# A nanobody against an HTH cro/C1-type domain

The target was an HTH cro/C1-type domain-containing protein from Pseudomonadota.

Target sequence: MITGSQCRAARALIDFSRERLAISAGVSIETIVHFERKLAKPSEDDVFALQSALETAGAVFISDNGRGIGVRLKFTKSEAKRISILENEGGIVASDRVP

Starting nanobody, numbered sequentially along the chain: QVQLVESGGGVVQTGDSLMLSCTVSGHDFSASHLGWFRQTPRKQREFVAAIGNGGIATIYGNSVKGRFTVSRDNAKNMVYLRMNSLKPEDTAVYFCAVLEGLSPRIRRAESYDYWGQGTQVTVSS

All structures and changes in binding were computational predictions, and none was confirmed by measurement.

## CDR2 and CDR3 at the target's helices

The first mutant changed the binder's Asn53 to Ser and Ile56 to Glu in CDR2, and Leu102 to Ile in CDR3. Asn53 had hydrogen-bonded to target Thr56, which Leu102 only grazed, and Ile56 had rested on target Phe61. The predicted effect on binding was strongly positive, and this mutant became the baseline. Ser53 kept the hydrogen bond, while Glu56 made little contact. Ile102 packed against target Ala25, Ala49, Ser52, Ala53 and Thr56, and nearby Pro104 gained target Gly26, Asp45 and Ala49. A closer CDR3 fit over these mostly small side chains probably helped, though no mutation was isolated.

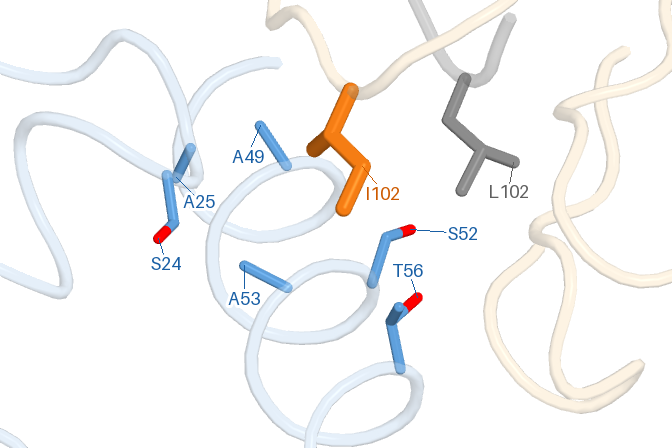
Leu102 to Ile near target Ala25, Ala49, Ser52, Ala53 and Thr56, with the old side chain gray, the new one orange and target residues blue. Here and below, any dashes link polar atoms that lie close in one sampled model; only those that persist from model to model count as bonds in the text.

Ala57 to Val enlarged a CDR2 residue lying against target Phe48 and Gln51. The mutant was predicted to be comparable to the baseline and was not kept. Valine held both contacts and reached target Met1, suggesting room for modest bulk but no reward for it.

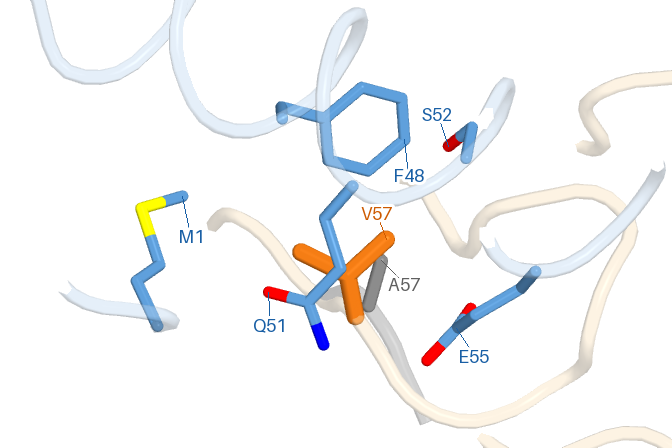
Ala57 to Val near target Met1, Phe48 and Gln51.

Ala109 to Pro and Tyr112 to Trp altered CDR3 residues with no lasting target contact. By the model's reckoning this was a stronger binder, and it became the baseline. Neither new residue engaged the target, although the binder's Ala50 now packed on target Phe48. The pair may have steadied the loop, but the contacts left the cause uncertain.

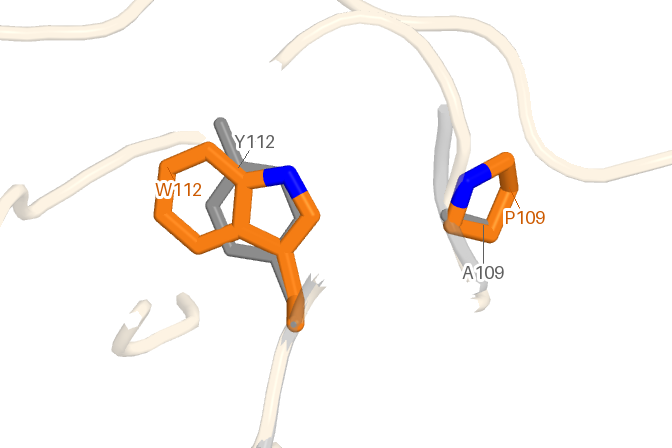
Ala109 to Pro and Tyr112 to Trp, with no target residue close enough to be drawn.

## Around target Phe48

Ile51 to Lys was paired with Ala57 to Pro in CDR2. Ile51 had brushed target Phe48, and Ala57 had lain against target Phe48 and Gln51. The computed effect was strongly negative, and the baseline stood. No reliable complex emerged. Either a charge at a hydrophobic position or proline's backbone constraint could have disturbed the loop.

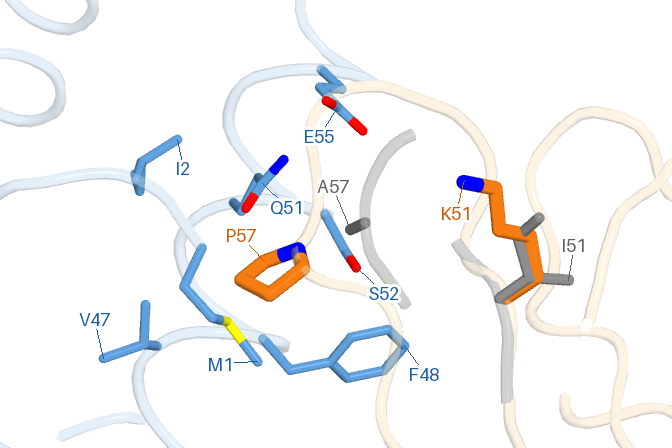
Ile51 to Lys and Ala57 to Pro, laid onto the baseline pose near target Phe48 and Gln51.

Gly52 to Ser, Ala57 to Tyr and Ile102 to Arg came together. The glycine had skimmed target Phe48 and Ser52, the alanine had met target Phe48 and Gln51, and the isoleucine had covered the patch around target Ala49. The result was a far weaker predicted binder than the baseline, with no dependable pose. Crowding, or charge on a largely nonpolar patch, may have been responsible.

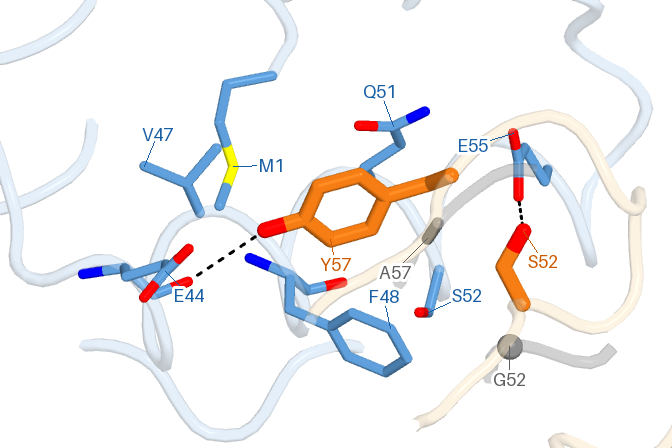
Ala57 to Tyr and Gly52 to Ser near target Phe48, Gln51, Ser52 and Glu55.

## Binder positions 101 and 102 and the neighboring CDR2 loop

Gly101 to Arg added a long, charged side chain at a CDR3 position without steady target contact. The model rated it a stronger binder, making it the new baseline. Arg101 only grazed target Ile23, but Ile102 exchanged target Ala25 for Phe48, and the binder's His33 lost its packing on that ring. With no new salt bridge to the target, the benefit plausibly came from repositioning the loop.

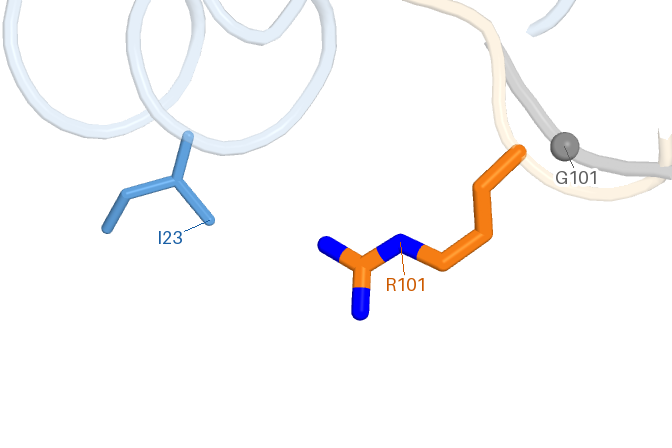
Gly101 to Arg beside target Ile23.

Gly54 to Ser, in CDR2, accompanied Ile102 to Ala. Gly54 had just reached target Glu55, whereas Ile102 had spanned target Phe48, Ala49, Ser52 and Ala53. The predicted effect was negative, so neither was retained. Ser54 hydrogen-bonded to target Glu55, but Ala102 kept only target Ala53. The lost hydrophobic packing probably outweighed the polar gain.

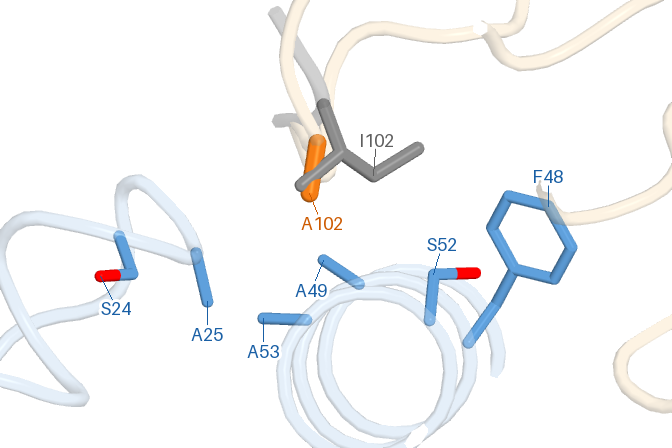
Ile102 to Ala near target Phe48, Ala49, Ser52 and Ala53.

Gly52 to Leu, Ser53 to Ile and Ala57 to Val made CDR2 bulkier. Gly52 had sat near target Phe48 and Ser52, and Ser53 had hydrogen-bonded to target Thr56. Ala57 had touched target Phe48 and Gln51, with a backbone hydrogen bond to target Glu55. This mutant was computed to be far weaker than the baseline and could not be placed reliably. Since Val57 alone had been tolerated earlier, suspicion fell on crowding at 52 or the lost hydroxyl at 53.

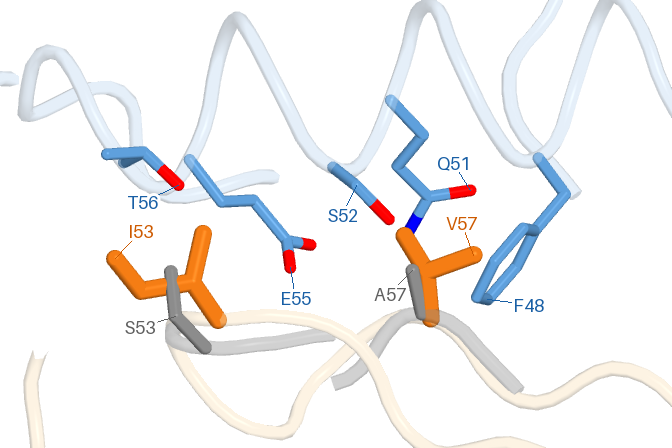
Ala57 to Val and Ser53 to Ile, laid onto the baseline pose near target Phe48, Gln51, Glu55 and Thr56.

Gly52 to Arg, beside target Phe48 and Ser52, was combined with two reversions: Ser53 to Asn, at the bond to target Thr56, and Ile102 to Leu, on the patch around target Ala49. The model judged the mutant much weaker than the baseline. Arg52 hydrogen-bonded to target Thr56 and the backbone of target Ser52, and His33 regained target Phe48. However, Asn53 disengaged, Leu102 and Ala50 left that ring, and Pro104 lost target Gly26 and Val27. The new bonds apparently could not repay the disrupted packing.

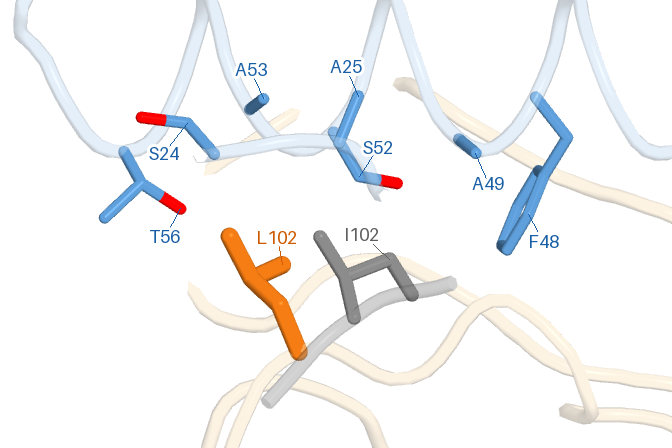
Ile102 to Leu near target Phe48, Ala49, Ser52 and Ala53.

## The acidic patch and the center of the interface

Gly54 to Lys and Ile102 to Leu were joined by Arg107 to Pro in CDR3. Gly54 had bordered target Glu55, Ile102 had covered target Phe48 and its neighbors, and Arg107 had formed salt bridges with target Glu44 and Asp45. The modelled effect was strongly negative, and the baseline remained. No trustworthy pose was found. Proline could not supply those salt bridges and might have bent the loop, though the other mutations may have contributed.

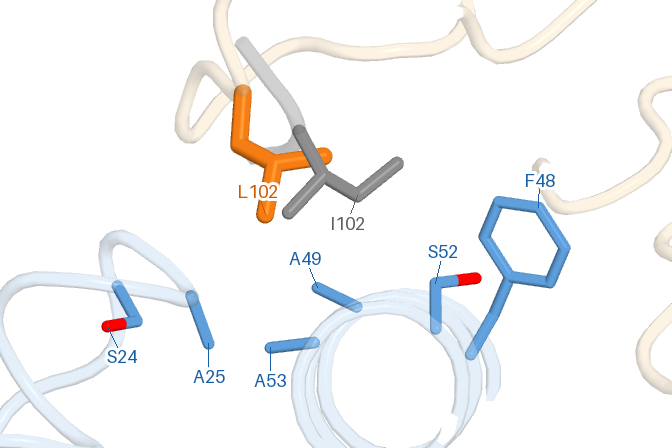
Ile102 to Leu, laid onto the baseline pose near target Phe48, Ala49, Ser52 and Ala53.

Gly52 to Ile was tested alone, where the glycine lightly touched target Phe48 and Ser52. It gave a far weaker predicted binder than the baseline and no credible complex. The binder's backbone probably lay too near the target helix to admit a branched side chain without rearrangement.

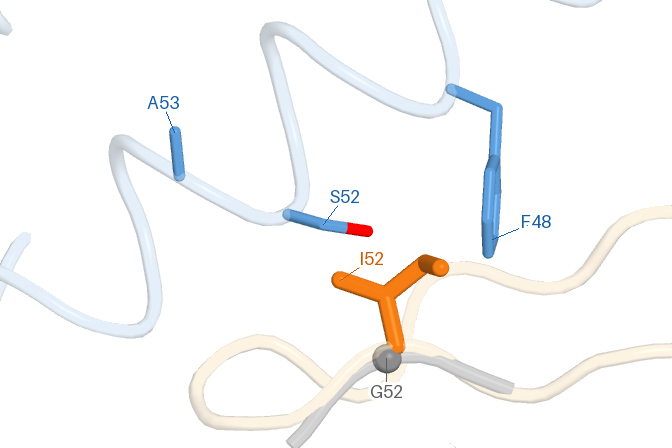
Gly52 to Ile, laid onto the baseline pose near target Phe48, Ser52 and Ala53.

Ser53 to Arg and Ile102 to Tyr replaced the hydrogen-bond partner of target Thr56 and the side chain spanning target Phe48, Ala49, Ser52 and Ala53. By the model's reckoning, binding fell far below the baseline. Arg53 met target Thr56 without a hydrogen bond, and Tyr102 missed target Ala53. Ala50 lost target Phe48, and Pro104 lost target Val27 and Asp45, as though the larger residues had pried the surfaces apart.

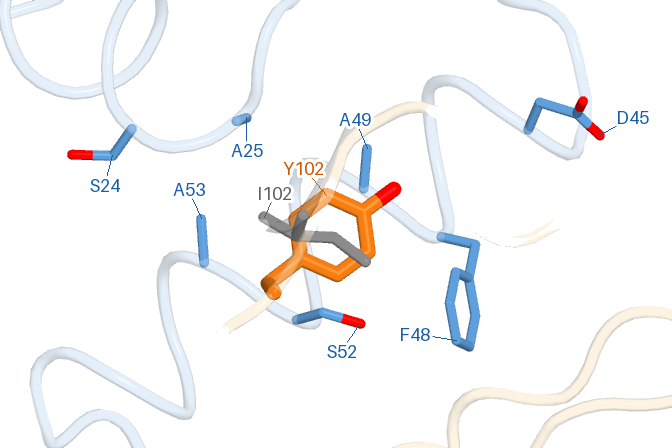
Ile102 to Tyr near target Phe48, Ala49, Ser52 and Ala53.

## CDR2 beside target Glu55 and Thr56

Gly54 to Thr introduced a hydroxyl where the binder had scarcely reached target Glu55. The predicted effect was neutral, and the baseline was unchanged. Thr54 packed against the glutamate and hydrogen-bonded to it, but such a bond may merely replace one made to water.

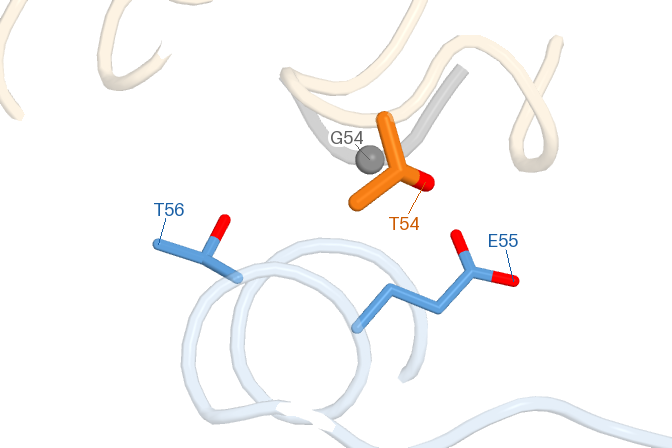
Gly54 to Thr near target Glu55 and Thr56.

Ala50 to Val, Gly52 to Ser and Thr58 to Tyr altered CDR2 around target Phe48. Ala50 had packed on the ring, while Gly52 and Thr58 had grazed it, along with target Ser52 and Met1, respectively. The mutant was predicted to be weaker than the baseline. Val50 and the binder's Ser52 both met the ring, the serine also bonding to target Glu55, while Tyr58 stayed peripheral. Ile102 slipped from target Phe48 to Ala25, and Ser53 lost its bond to target Thr56. Added bulk had seemingly displaced more useful contacts.

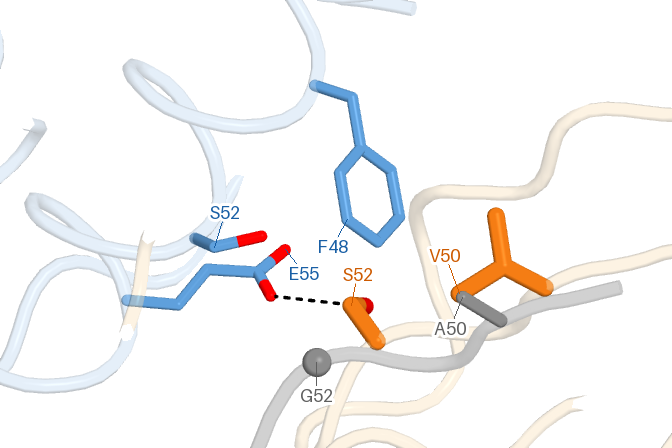
Gly52 to Ser and Ala50 to Val near target Phe48, Ser52 and Glu55.

Ser53 to Asp put a negative charge on the residue bonded to target Thr56. The model made this a much weaker binder than the baseline and could not settle on a pose. Repulsion from target Glu55, or the cost of stripping water from a carboxylate, was a plausible cause.

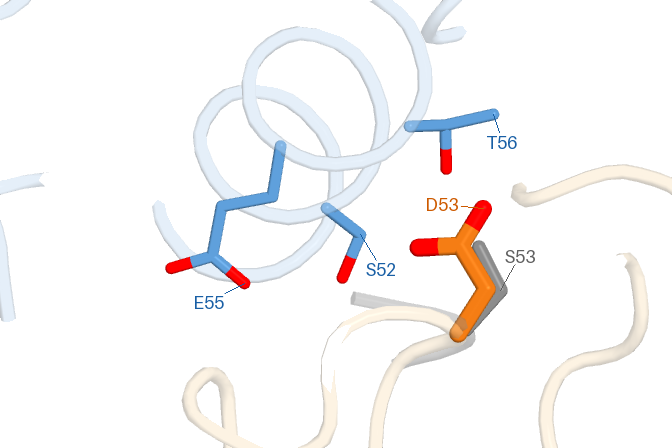
Ser53 to Asp, laid onto the baseline pose near target Ser52, Glu55 and Thr56.

## CDR3 and its supporting loops

His33 to Gln in CDR1 came with Gly52 to Leu and, in CDR3, Ser103 to Leu. All had made light contacts: His33 with target Ser52 and Thr56, Gly52 with target Phe48 and Ser52, and Ser103 with target Ala25 and Ala49. The computed effect was strongly negative, and the baseline held. No convincing complex formed. Leu52 might have sufficed, given the result with Ile52, but the others were not tested separately.

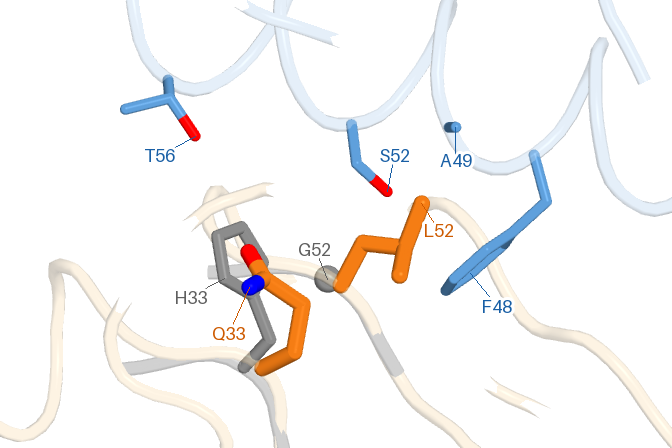
Gly52 to Leu and His33 to Gln, laid onto the baseline pose near target Phe48, Ser52 and Thr56.

Ile102 to Phe placed a ring where isoleucine had spanned target Phe48, Ala49, Ser52 and Ala53. The prediction was for far weaker binding than the baseline. Phe102 packed only on target Ala25 and Ala49, Ala50 lost target Phe48, and Pro104 lost target Gly26 and Val27. The site evidently depended on shape as well as hydrophobicity.

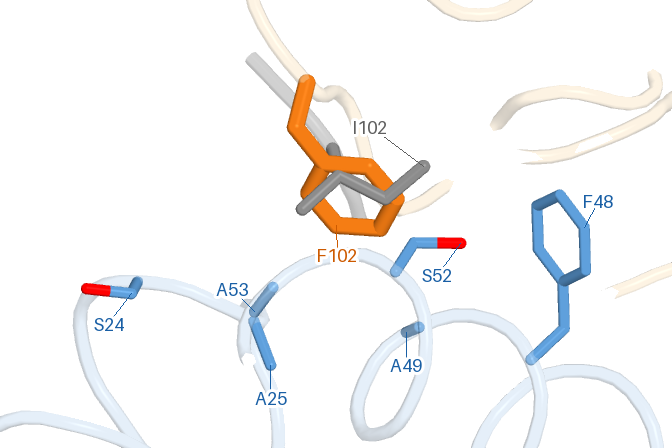
Ile102 to Phe near target Ala25, Phe48, Ala49, Ser52 and Ala53.

Ser103 to Thr, at the fringe of target Ala25 and Ala49, was paired with Arg107 to Phe, at the salt bridges to target Glu44 and Asp45. By the model's reckoning the mutant was weaker than the baseline and was set aside. Thr103 made the same faint contacts, and Phe107 still leaned on target Asp45, so the missing charge pairing was the likelier cause.

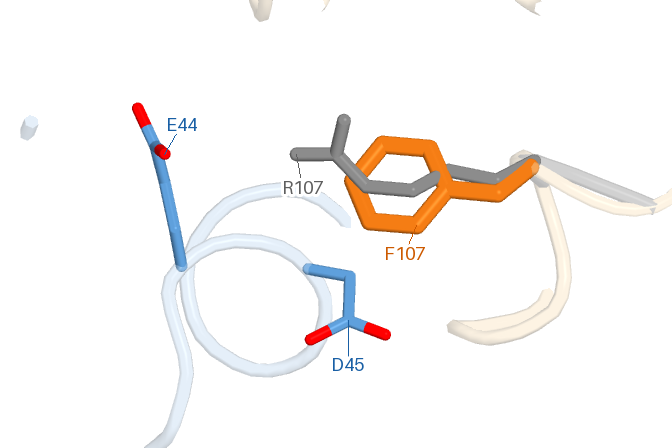
Arg107 to Phe near target Glu44 and Asp45.

## What the target wanted from a binder

The best design, with a confidently modelled interface and far stronger predicted binding than the start, carried Ser53, Glu56, Arg101, Ile102, Pro109 and Trp112.

Final sequence: QVQLVESGGGVVQTGDSLMLSCTVSGHDFSASHLGWFRQTPRKQREFVAAIGSGGEATIYGNSVKGRFTVSRDNAKNMVYLRMNSLKPEDTAVYFCAVLERISPRIRRPESWDYWGQGTQVTVSS

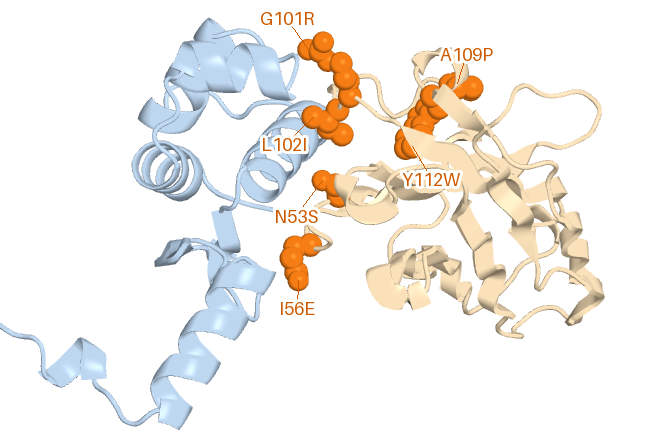
The final complex, with the target pale blue, the binder pale orange and side chains that differ from the start as orange spheres.

The predictions favored a compact nonpolar cradle for target Phe48, built from the binder's Ala50, Ala57, Ile59, Ile102 and Ile106, with Pro104 lying beside target Gly26, Val27 and Ala49. Polar anchors flanked it: a small, neutral Ser53 bonded to target Thr56, and positive Arg107 and framework Lys65 faced the acidic patch of target Glu44 and Asp45. Arg101 and the Pro109 and Trp112 pair seemed to help indirectly.

The predictions also favored glycine at binder position 52 and isoleucine at 102, where mutants with smaller, aromatic, charged or even isomeric residues fared worse. They argued against a negative charge at 53, against losing the positive charge at 107, and against gaining hydrogen bonds at the expense of the packing around target Phe48.